The binder covers a largely helical surface of a Roadblock/LC7 domain-containing protein from Staphylothermus, where methionines and branched hydrophobic side chains lie among charged ones. The binder is a nanobody, with three variable loops (CDR1 to CDR3) on a framework. All structures and binding effects here are computed, not measured.

Target sequence: MSTGFAVAVIDDQGRVIDYSAPINMSFDTLREAIRLGYDMFRMINVIVKEIGYEKPRNITVKMNNYEITVFSRGSKIIVVIFSNEELIPATMNISKATMET

Starting nanobody: QVQLQESGGGLVQAGGSLRLSCAASGRTFSIDGMGWFRQAPGTEREFVAAILWRSGVTYYADSVKGRFTISIDKAKNTVYLQMNSLKPEDTAVYYCAAYELLGGDGYTRYWGQGTQVTVSS

Modelled complex:
Amino acid sequence: MSTGFAVAVIDDQGRVIDYSAPINMSFDTLREAIRLGYDMFRMINVIVKEIGYEKPRNITVKMNNYEITVFSRGSKIIVVIFSNEELIPATMNISKATMET
Amino acid sequence: QVQLQESGGGLVQAGGSLRLSCAASGRTFSIDGMGWFRQAPGTEREFVAAILWRSGVTYYADSVKGRFTISIDKAKNTVYLQMNSLKPEDTAVYYCAAYELLGGDGYTRYWGQGTQVTVSS
């Protein structure tokens, strides 16, 4: 049994500038998880600023079928998505996939 | 212009419950989060609870955790605050807030007019 994950790199305008995902992960799942991770990171930073708390180093949320971890590196936002579904790891079949990393 | 309308405030005995509602209306905009703040006389406005619109993730001030529950109805653009086990120190004007994210790190925050909650001992 193998598990897989996706990684997306998002600029400060919310645009995905790079990603790597398991070849059998649906585009809808990937797109939704990236959007939720970005929104979550942005809003939590707004809320902690409003109440005077320190910005968290990373944020992890367990959703229905996947877990999202979000953190910043420089001006970039990194979203890591782990799925409970059995997925083919991104590096295992990269030569057969239509996606490039 | 976005308008926020709170309701559900009132007078209640300690140990009692109230449910606040706040409906957002106005011209086209997207809500990214909503929340509640409160202010007692002679104090600064303090955070109570917030909820992220898409994910449903919630945040609570330590003073209300376990007693208050924030929730949303996306179809009605409405946020709720269920307040249980109320204490006299919960007495305050409760304000609804709505957040709209802008490009970059910008955002707009909208305030309601407030609703009074009074908890008698």

Numbering runs sequentially along each chain, not by an antibody scheme. Every change is made in the nanobody and compared with the baseline, the best design so far.

## Tyr99Phe

In CDR3, Tyr99 lies against the target's Met43, Val46 and Glu50, and hydrogen bonds to Glu50. What happens when Tyr99Phe removes its hydroxyl?

Result: The variant is predicted to bind better and becomes the baseline. Phe99 keeps all three neighbours without the hydrogen bond. Elsewhere, Phe37 meets target Glu50, Tyr107 meets target Lys49, and Asp105 forms a salt bridge with target Lys55. The ring seems to matter more than the hydroxyl.

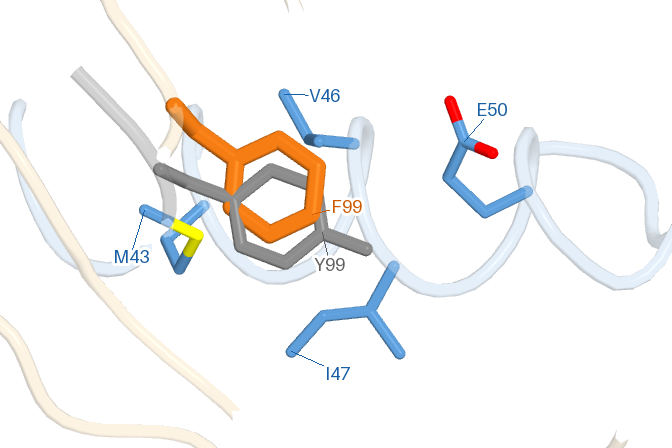
Tyr99Phe, with the old side chain gray, the new one orange, and target Met43, Val46, Ile47 and Glu50 blue. Only one of the repeated predictions is pictured each time, with dashes for its possible hydrogen bonds; only those that persist from model to model count as bonds in the text.

## Phe99Leu

Phe99 now rests on target Met43, Val46 and Glu50. How does Phe99Leu, with a smaller, branched side chain, compare?

Result: It is predicted to bind much worse, and no reliable binding arrangement emerges. Hydrophobicity alone appears insufficient: leucine probably lacks the reach and flat face that tyrosine and phenylalanine share.

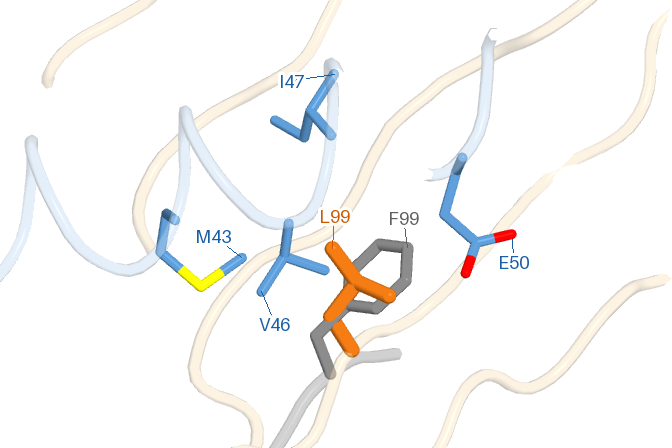
Phe99Leu beside target Met43, Val46, Ile47 and Glu50.

## Leu101Phe

Leu101, also in CDR3, touches target Arg42. What does Leu101Phe do by putting a ring there?

Result: This change is predicted to improve binding and is carried forward. Phe101 contacts target Asp39, Arg42, Met43 and Val46, while Arg54 switches its salt bridge from target Asp39 to Glu32. The broader side chain likely covers more of the helix.

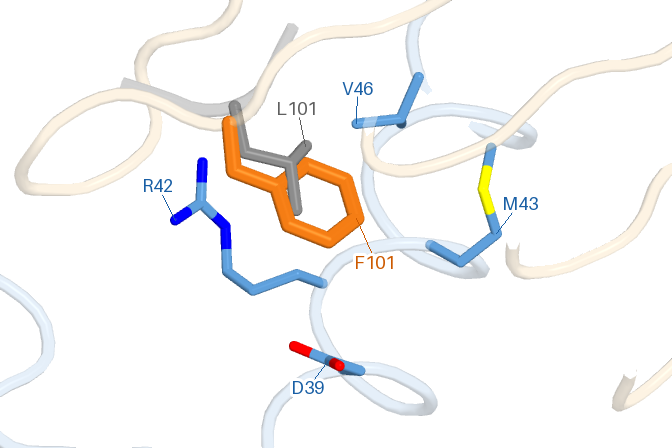
Leu101Phe with target Asp39, Arg42, Met43 and Val46.

## Gly104Lys

Gly104 in CDR3 makes a backbone-to-backbone hydrogen bond with Asp12, in a target loop. How does Gly104Lys, adding a long positive side chain, fare?

Result: Predicted binding is much worse. The nanobody sits differently, and Lys104 has no consistent partner. Glycine may allow a backbone shape or close approach that lysine cannot.

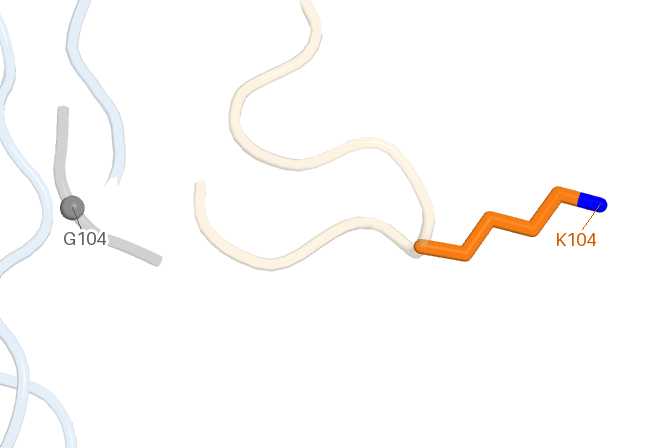
Gly104Lys, with the old binder overlaid on the variant's pose and no target residue near enough to draw.

## Tyr107Met

Tyr107 in CDR3 lies along target Val46, Lys49 and Glu50, hydrogen bonding to Glu50. What follows from Tyr107Met, which substitutes a flexible hydrophobic chain?

Result: The variant is predicted to bind much worse, and its placement on the target is uncertain. Methionine offers neither the rigid ring nor the hydroxyl, and either loss could matter.

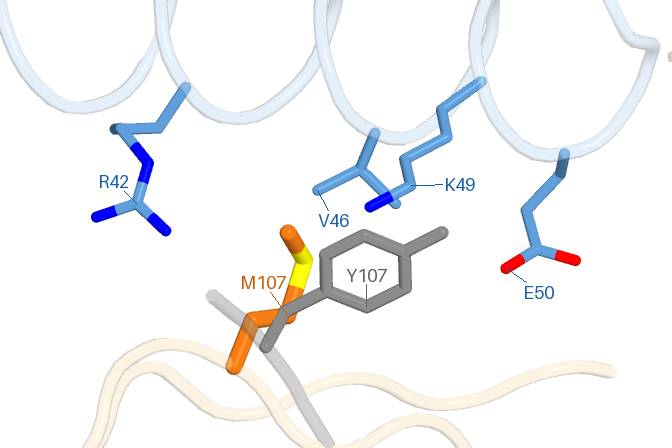
Tyr107Met overlaid on the baseline pose, with target Arg42, Val46, Lys49 and Glu50.

## Leu52Gln

In CDR2, Leu52 sits against target Asp39, Met40 and Met43. What is the effect of the polar replacement Leu52Gln?

Result: It is predicted to bind worse. Gln52 keeps the same neighbours, but three other contacts go: Arg54 with target Glu32, Tyr59 with the target's Met40 backbone, and Phe101 with target Asp39. An amide is probably a poorer match than leucine for two methionines.

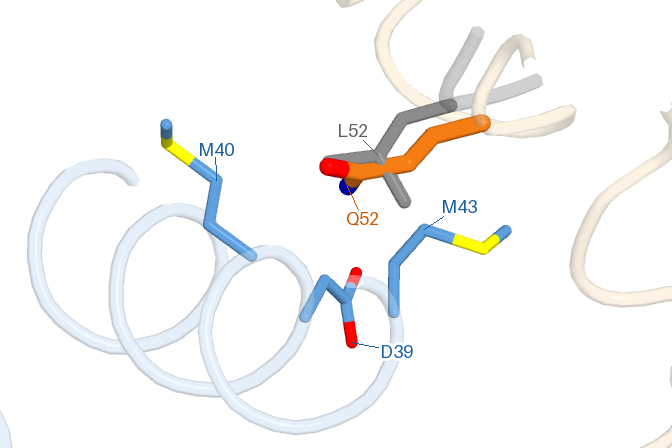
Leu52Gln among target Asp39, Met40 and Met43.

## Leu102Trp

Leu102 in CDR3 hydrogen bonds to target Arg42 through its backbone. What does the bulkier Leu102Trp bring?

Result: Much worse binding is predicted. The backbone bond survives, but the nanobody shifts, separating Ala50, Arg54 and Val57 from target Ile47, Glu32 and Met40, respectively. Tryptophan adds no contact and may disturb how the loop sits.

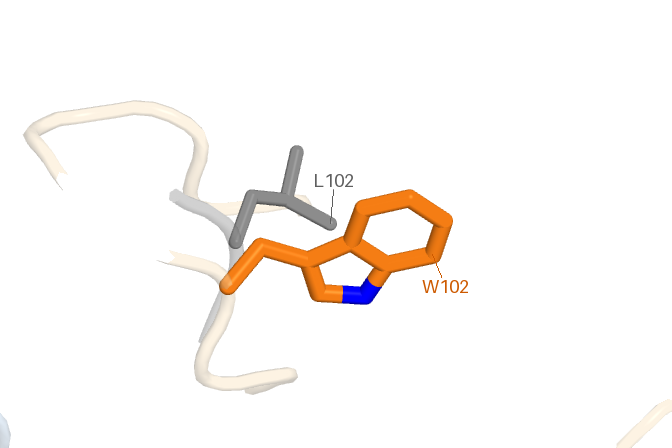
Leu102Trp, with no target residue close enough to be shown.

## Tyr107Ser

Tyr107 spans target Val46, Lys49 and Glu50. How does Tyr107Ser do, with a hydroxyl but no ring?

Result: This variant is predicted to bind much worse, with no dependable model of the complex. Serine is presumably too short to cover that surface or put its hydroxyl where tyrosine does.

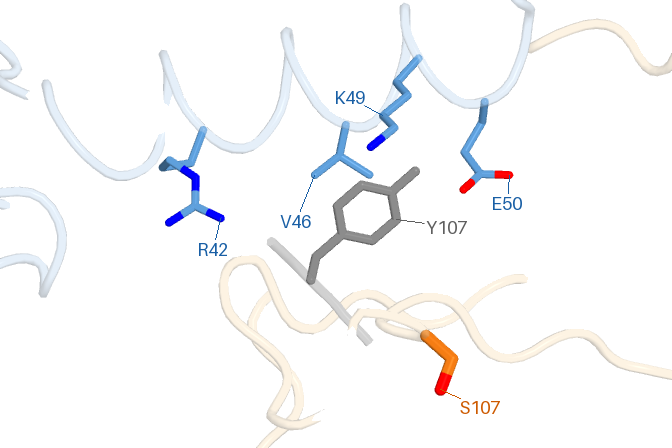
Tyr107Ser placed on the baseline pose, near target Arg42, Val46, Lys49 and Glu50.

## Leu52Tyr

Leu52 contacts target Asp39, Met40 and Met43. What happens with the larger, aromatic Leu52Tyr?

Result: The prediction is for much worse binding. Tyr52 gains a hydrogen bond to target Asp39 and still touches Met43, but leaves Met40. Arg54 loses target Glu32, and Phe101 loses target Asp39. Together with the glutamine variant, this suggests a site suited to a compact, nonpolar side chain.

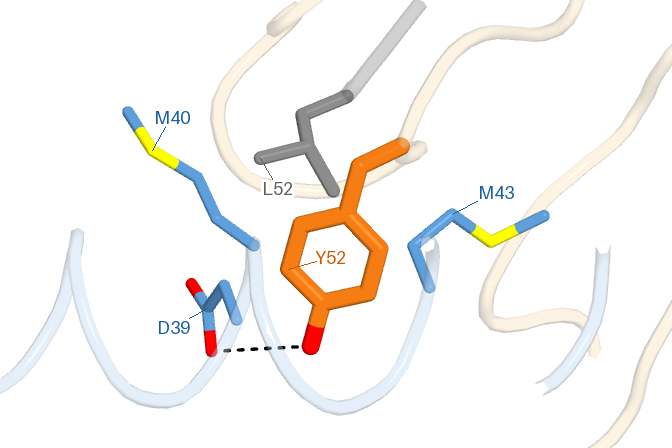
Leu52Tyr next to target Asp39, Met40 and Met43.

## Tyr107Lys

Among Tyr107's partners, target Val46 is nonpolar, Lys49 positive and Glu50 negative. How does the positive side chain of Tyr107Lys perform?

Result: It is predicted to bind much worse and yields no trustworthy pose. Lysine could in principle pair with target Glu50, but Lys49 may repel it, and like methionine and serine it lacks the ring.

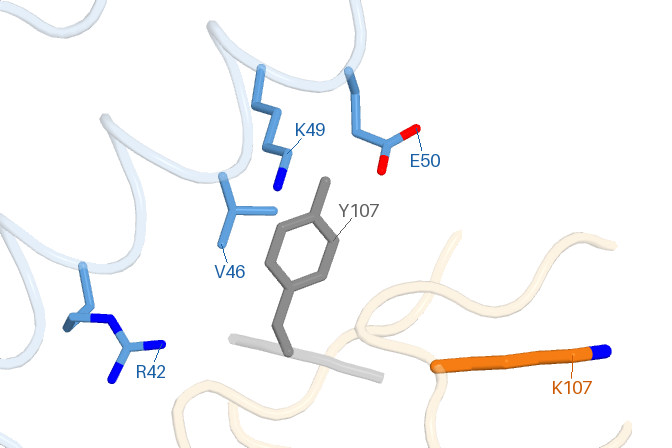
Tyr107Lys superimposed on the baseline pose, with target Arg42, Val46, Lys49 and Glu50.

## Tyr59Ile

Tyr59 in CDR2 touches target Met43, Ile44 and Ile47 and hydrogen bonds to the Met40 backbone. What does Tyr59Ile do?

Result: The variant is predicted to bind about as well, and the baseline stays. Ile59 rests on target Met40 and Met43, and Val57 reaches target Leu36. Ala50, Arg54 and Phe101 lose target Ile47, Glu32 and Asp39, respectively. The new hydrophobic contacts may offset the losses.

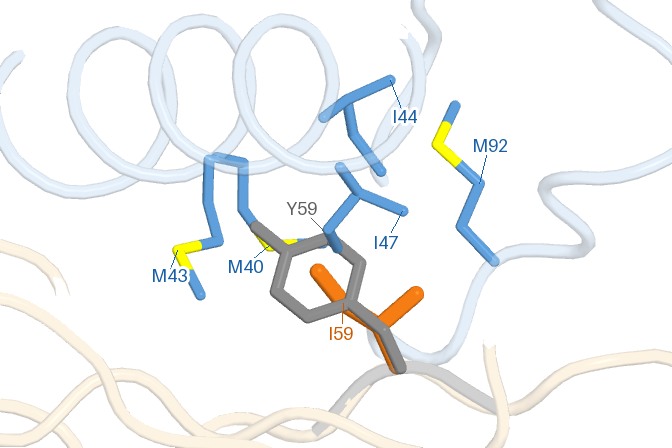
Tyr59Ile, with the old binder overlaid on the variant's pose and target Met40, Met43, Ile44, Ile47 and Met92.

## Ala50Val

The small Ala50 of CDR2 touches target Ile47. What comes of enlarging it with Ala50Val?

Result: Binding is predicted to be worse. Val50 reaches target Met43 as well as Ile47, but Tyr59 loses its bond to the target's Met40 backbone and Arg54 its bridge to target Glu32. The added bulk may nudge neighbours out of place.

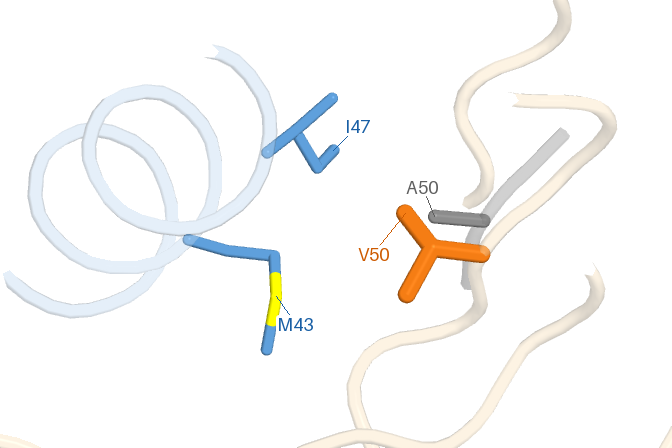
Ala50Val facing target Met43 and Ile47.

## Asp32Phe

The nanobody's Asp32, in CDR1, only grazes target Arg35. How does Asp32Phe, trading charge for a ring, fare?

Result: It is predicted to bind much worse. Phe32 contacts target Arg42, Met43 and Val46, and Phe101 gains target Gln13. However, Phe99, Phe47 and Arg54 lose target Met43, Ile51 and Glu32, respectively. The new ring seems to compete for surface that CDR3 already covers.

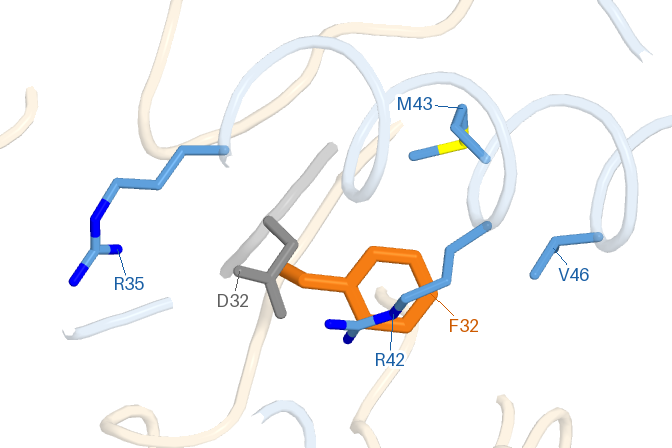
Asp32Phe with target Arg35, Arg42, Met43 and Val46.

## Phe101Asp

Phe101 covers target Asp39, Arg42, Met43 and Val46. What does Phe101Asp do by placing a negative charge near that arginine?

Result: The variant is predicted to bind much worse, and no convincing complex forms in the model. Aspartate likely gives up the hydrophobic cover that leucine and especially phenylalanine provide, and target Asp39 may repel it.

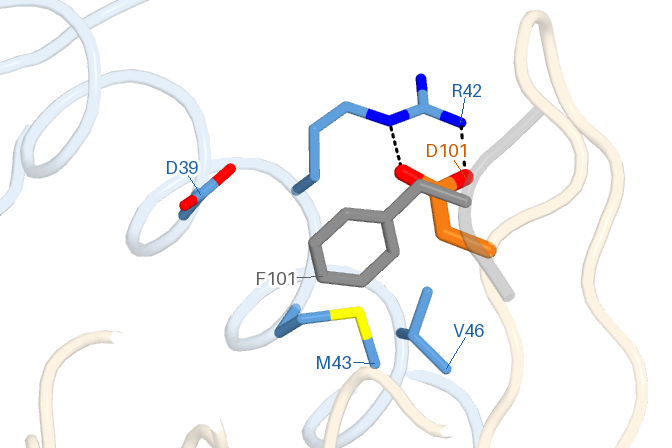
Phe101Asp near target Asp39, Arg42, Met43 and Val46.

## Val57His

Val57 in CDR2 leans on target Met40. What is the effect of Val57His, which introduces a small polar ring?

Result: Predicted binding is about the same, so the change is not kept. His57 touches the same methionine and gains no other partner, which may explain the tie.

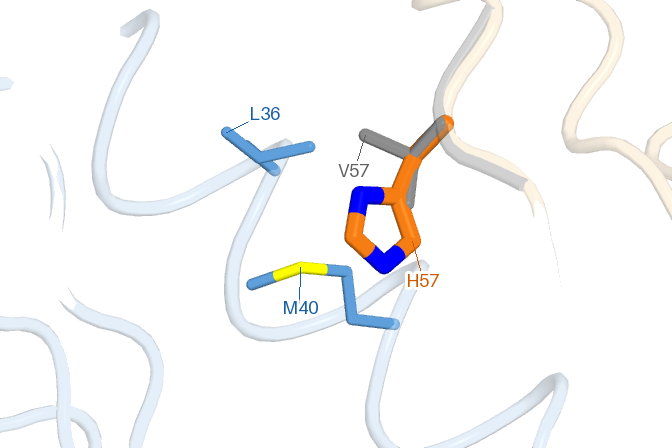
Val57His alongside target Leu36 and Met40.

## Val57Phe

Val57's partner is still target Met40. How does Val57Phe, with a larger nonpolar ring, compare?

Result: This variant is predicted to bind better and becomes the baseline. Phe57 keeps target Met40 and extends to Val61, on a target strand. That added hydrophobic contact, which histidine does not make, plausibly outweighs Ala50 losing target Ile47 and Arg54 losing target Glu32.

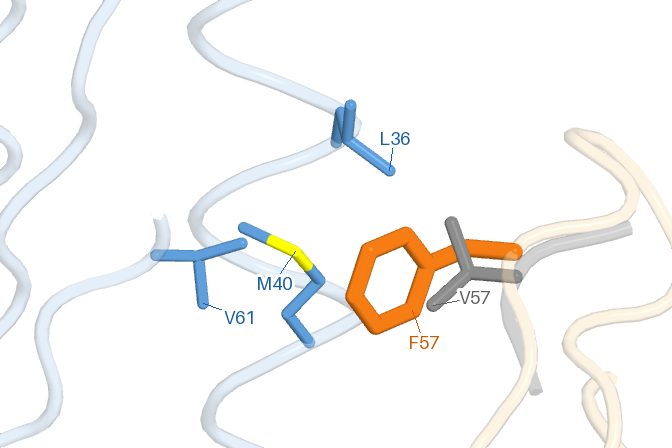
Val57Phe with target Leu36, Met40 and Val61.

## Gly106Asp

Gly106 in CDR3 hydrogen bonds to target Arg42 through its backbone. What happens when Gly106Asp adds an acidic side chain?

Result: It is predicted to bind about equally well and is not adopted. The backbone bond remains, and Ala50 regains target Ile47. No salt bridge with the arginine appears, so the backbone probably still does the work.

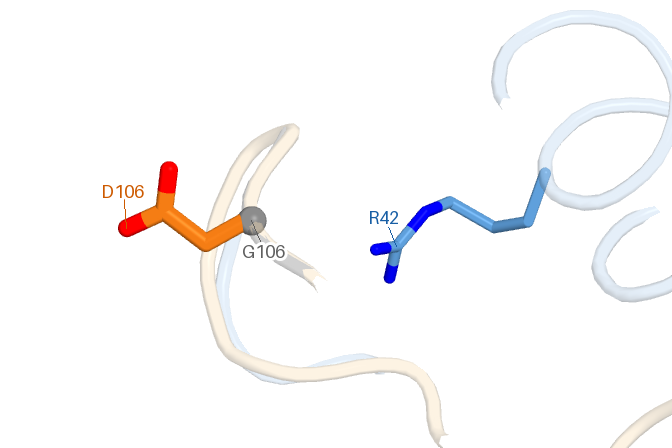
Gly106Asp beside target Arg42.

## Asp32Tyr

In the current baseline, the nanobody's Asp32 has no lasting contact with the target. What does Asp32Tyr do?

Result: The variant is predicted to bind worse. Tyr32 reaches target Met43, but Phe101 loses target Met43 and Val46, and Leu102 loses its backbone bond to target Arg42. As with phenylalanine, a ring here appears to displace useful CDR3 contacts.

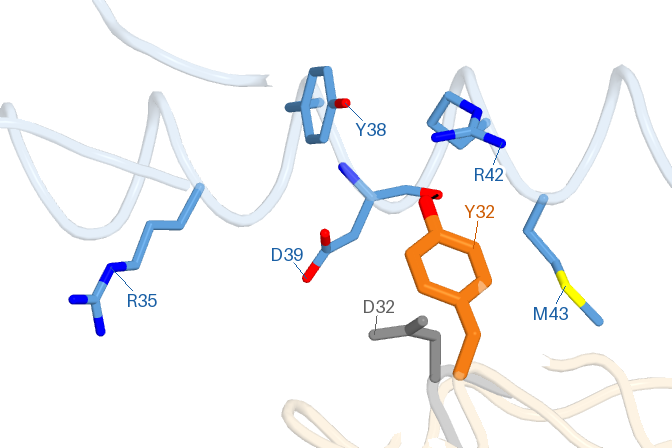
Asp32Tyr with target Arg35, Tyr38, Asp39, Arg42 and Met43.

## Tyr107Ile

Tyr107 still lies on target Val46, Lys49 and Glu50, with its hydrogen bond to Glu50. How does the branched, hydrophobic Tyr107Ile fare?

Result: Worse binding is predicted. Ile107 keeps only target Val46, and Gly104 loses its backbone bond to target Arg42. Arg45 pairs with target Glu50 and Ala50 meets target Ile47, but Arg109 comes near the like charge of target Lys49. Isoleucine seems to replace only part of what tyrosine does.

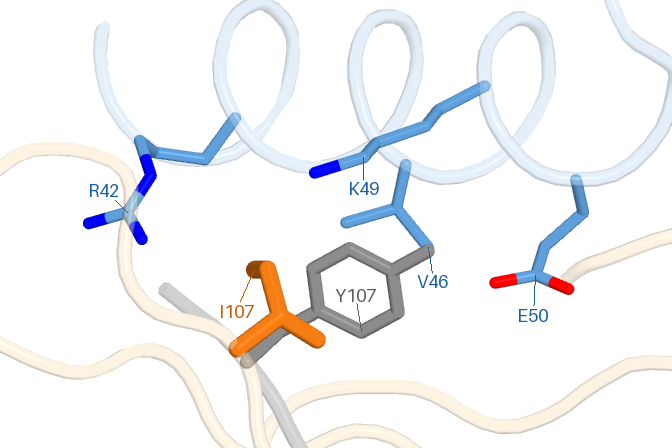
Tyr107Ile with target Arg42, Val46, Lys49 and Glu50.

## The overall best design

The best design carries Tyr99Phe, Leu101Phe and Val57Phe. It is predicted to bind much better than the start, and its interface is modelled with confidence.

Final nanobody: QVQLQESGGGLVQAGGSLRLSCAASGRTFSIDGMGWFRQAPGTEREFVAAILWRSGFTYYADSVKGRFTISIDKAKNTVYLQMNSLKPEDTAVYYCAAFEFLGGDGYTRYWGQGTQVTVSS

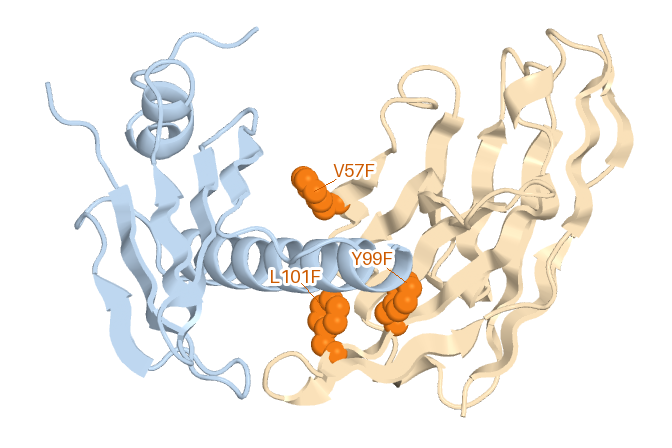
The whole final complex, with the target pale blue, the binder pale orange, and side chains that differ from the start as orange spheres.

## What this target wants from a binder

The predictions favor hydrophobic cover of the target's helical stripe of Met40, Met43, Val46 and Ile47. On the nanobody, phenylalanine does best of the residues tried at 99 and 101 over that helix, and at 57, where it also reaches target Val61. Position 52 favors leucine, 50 favors the small alanine, and 59 accepts tyrosine or isoleucine. Framework Phe37 and Phe47 cover the region around target Ile51, though neither is varied.

Around that stripe, the predictions favor keeping Tyr107, which lies along target Val46, Lys49 and Glu50 and outperforms every replacement tried. They also favor preserving the CDR3 shape that lets the backbone at 102, 104 and 106 hydrogen bond to target Arg42, with glycine at 104. Arg54, Asp105 and Arg109 form modelled salt bridges with target Asp39, Lys55 and Glu50, respectively, but their individual worth is untested.

The changes to avoid, by these predictions, are removing the rings at 99, 101 or 107, putting glutamine or tyrosine at 52, and adding bulk at 32, 50, 102 or 104. A new contact tends to be favored when it extends the interface, and disfavored when it pushes established contacts aside.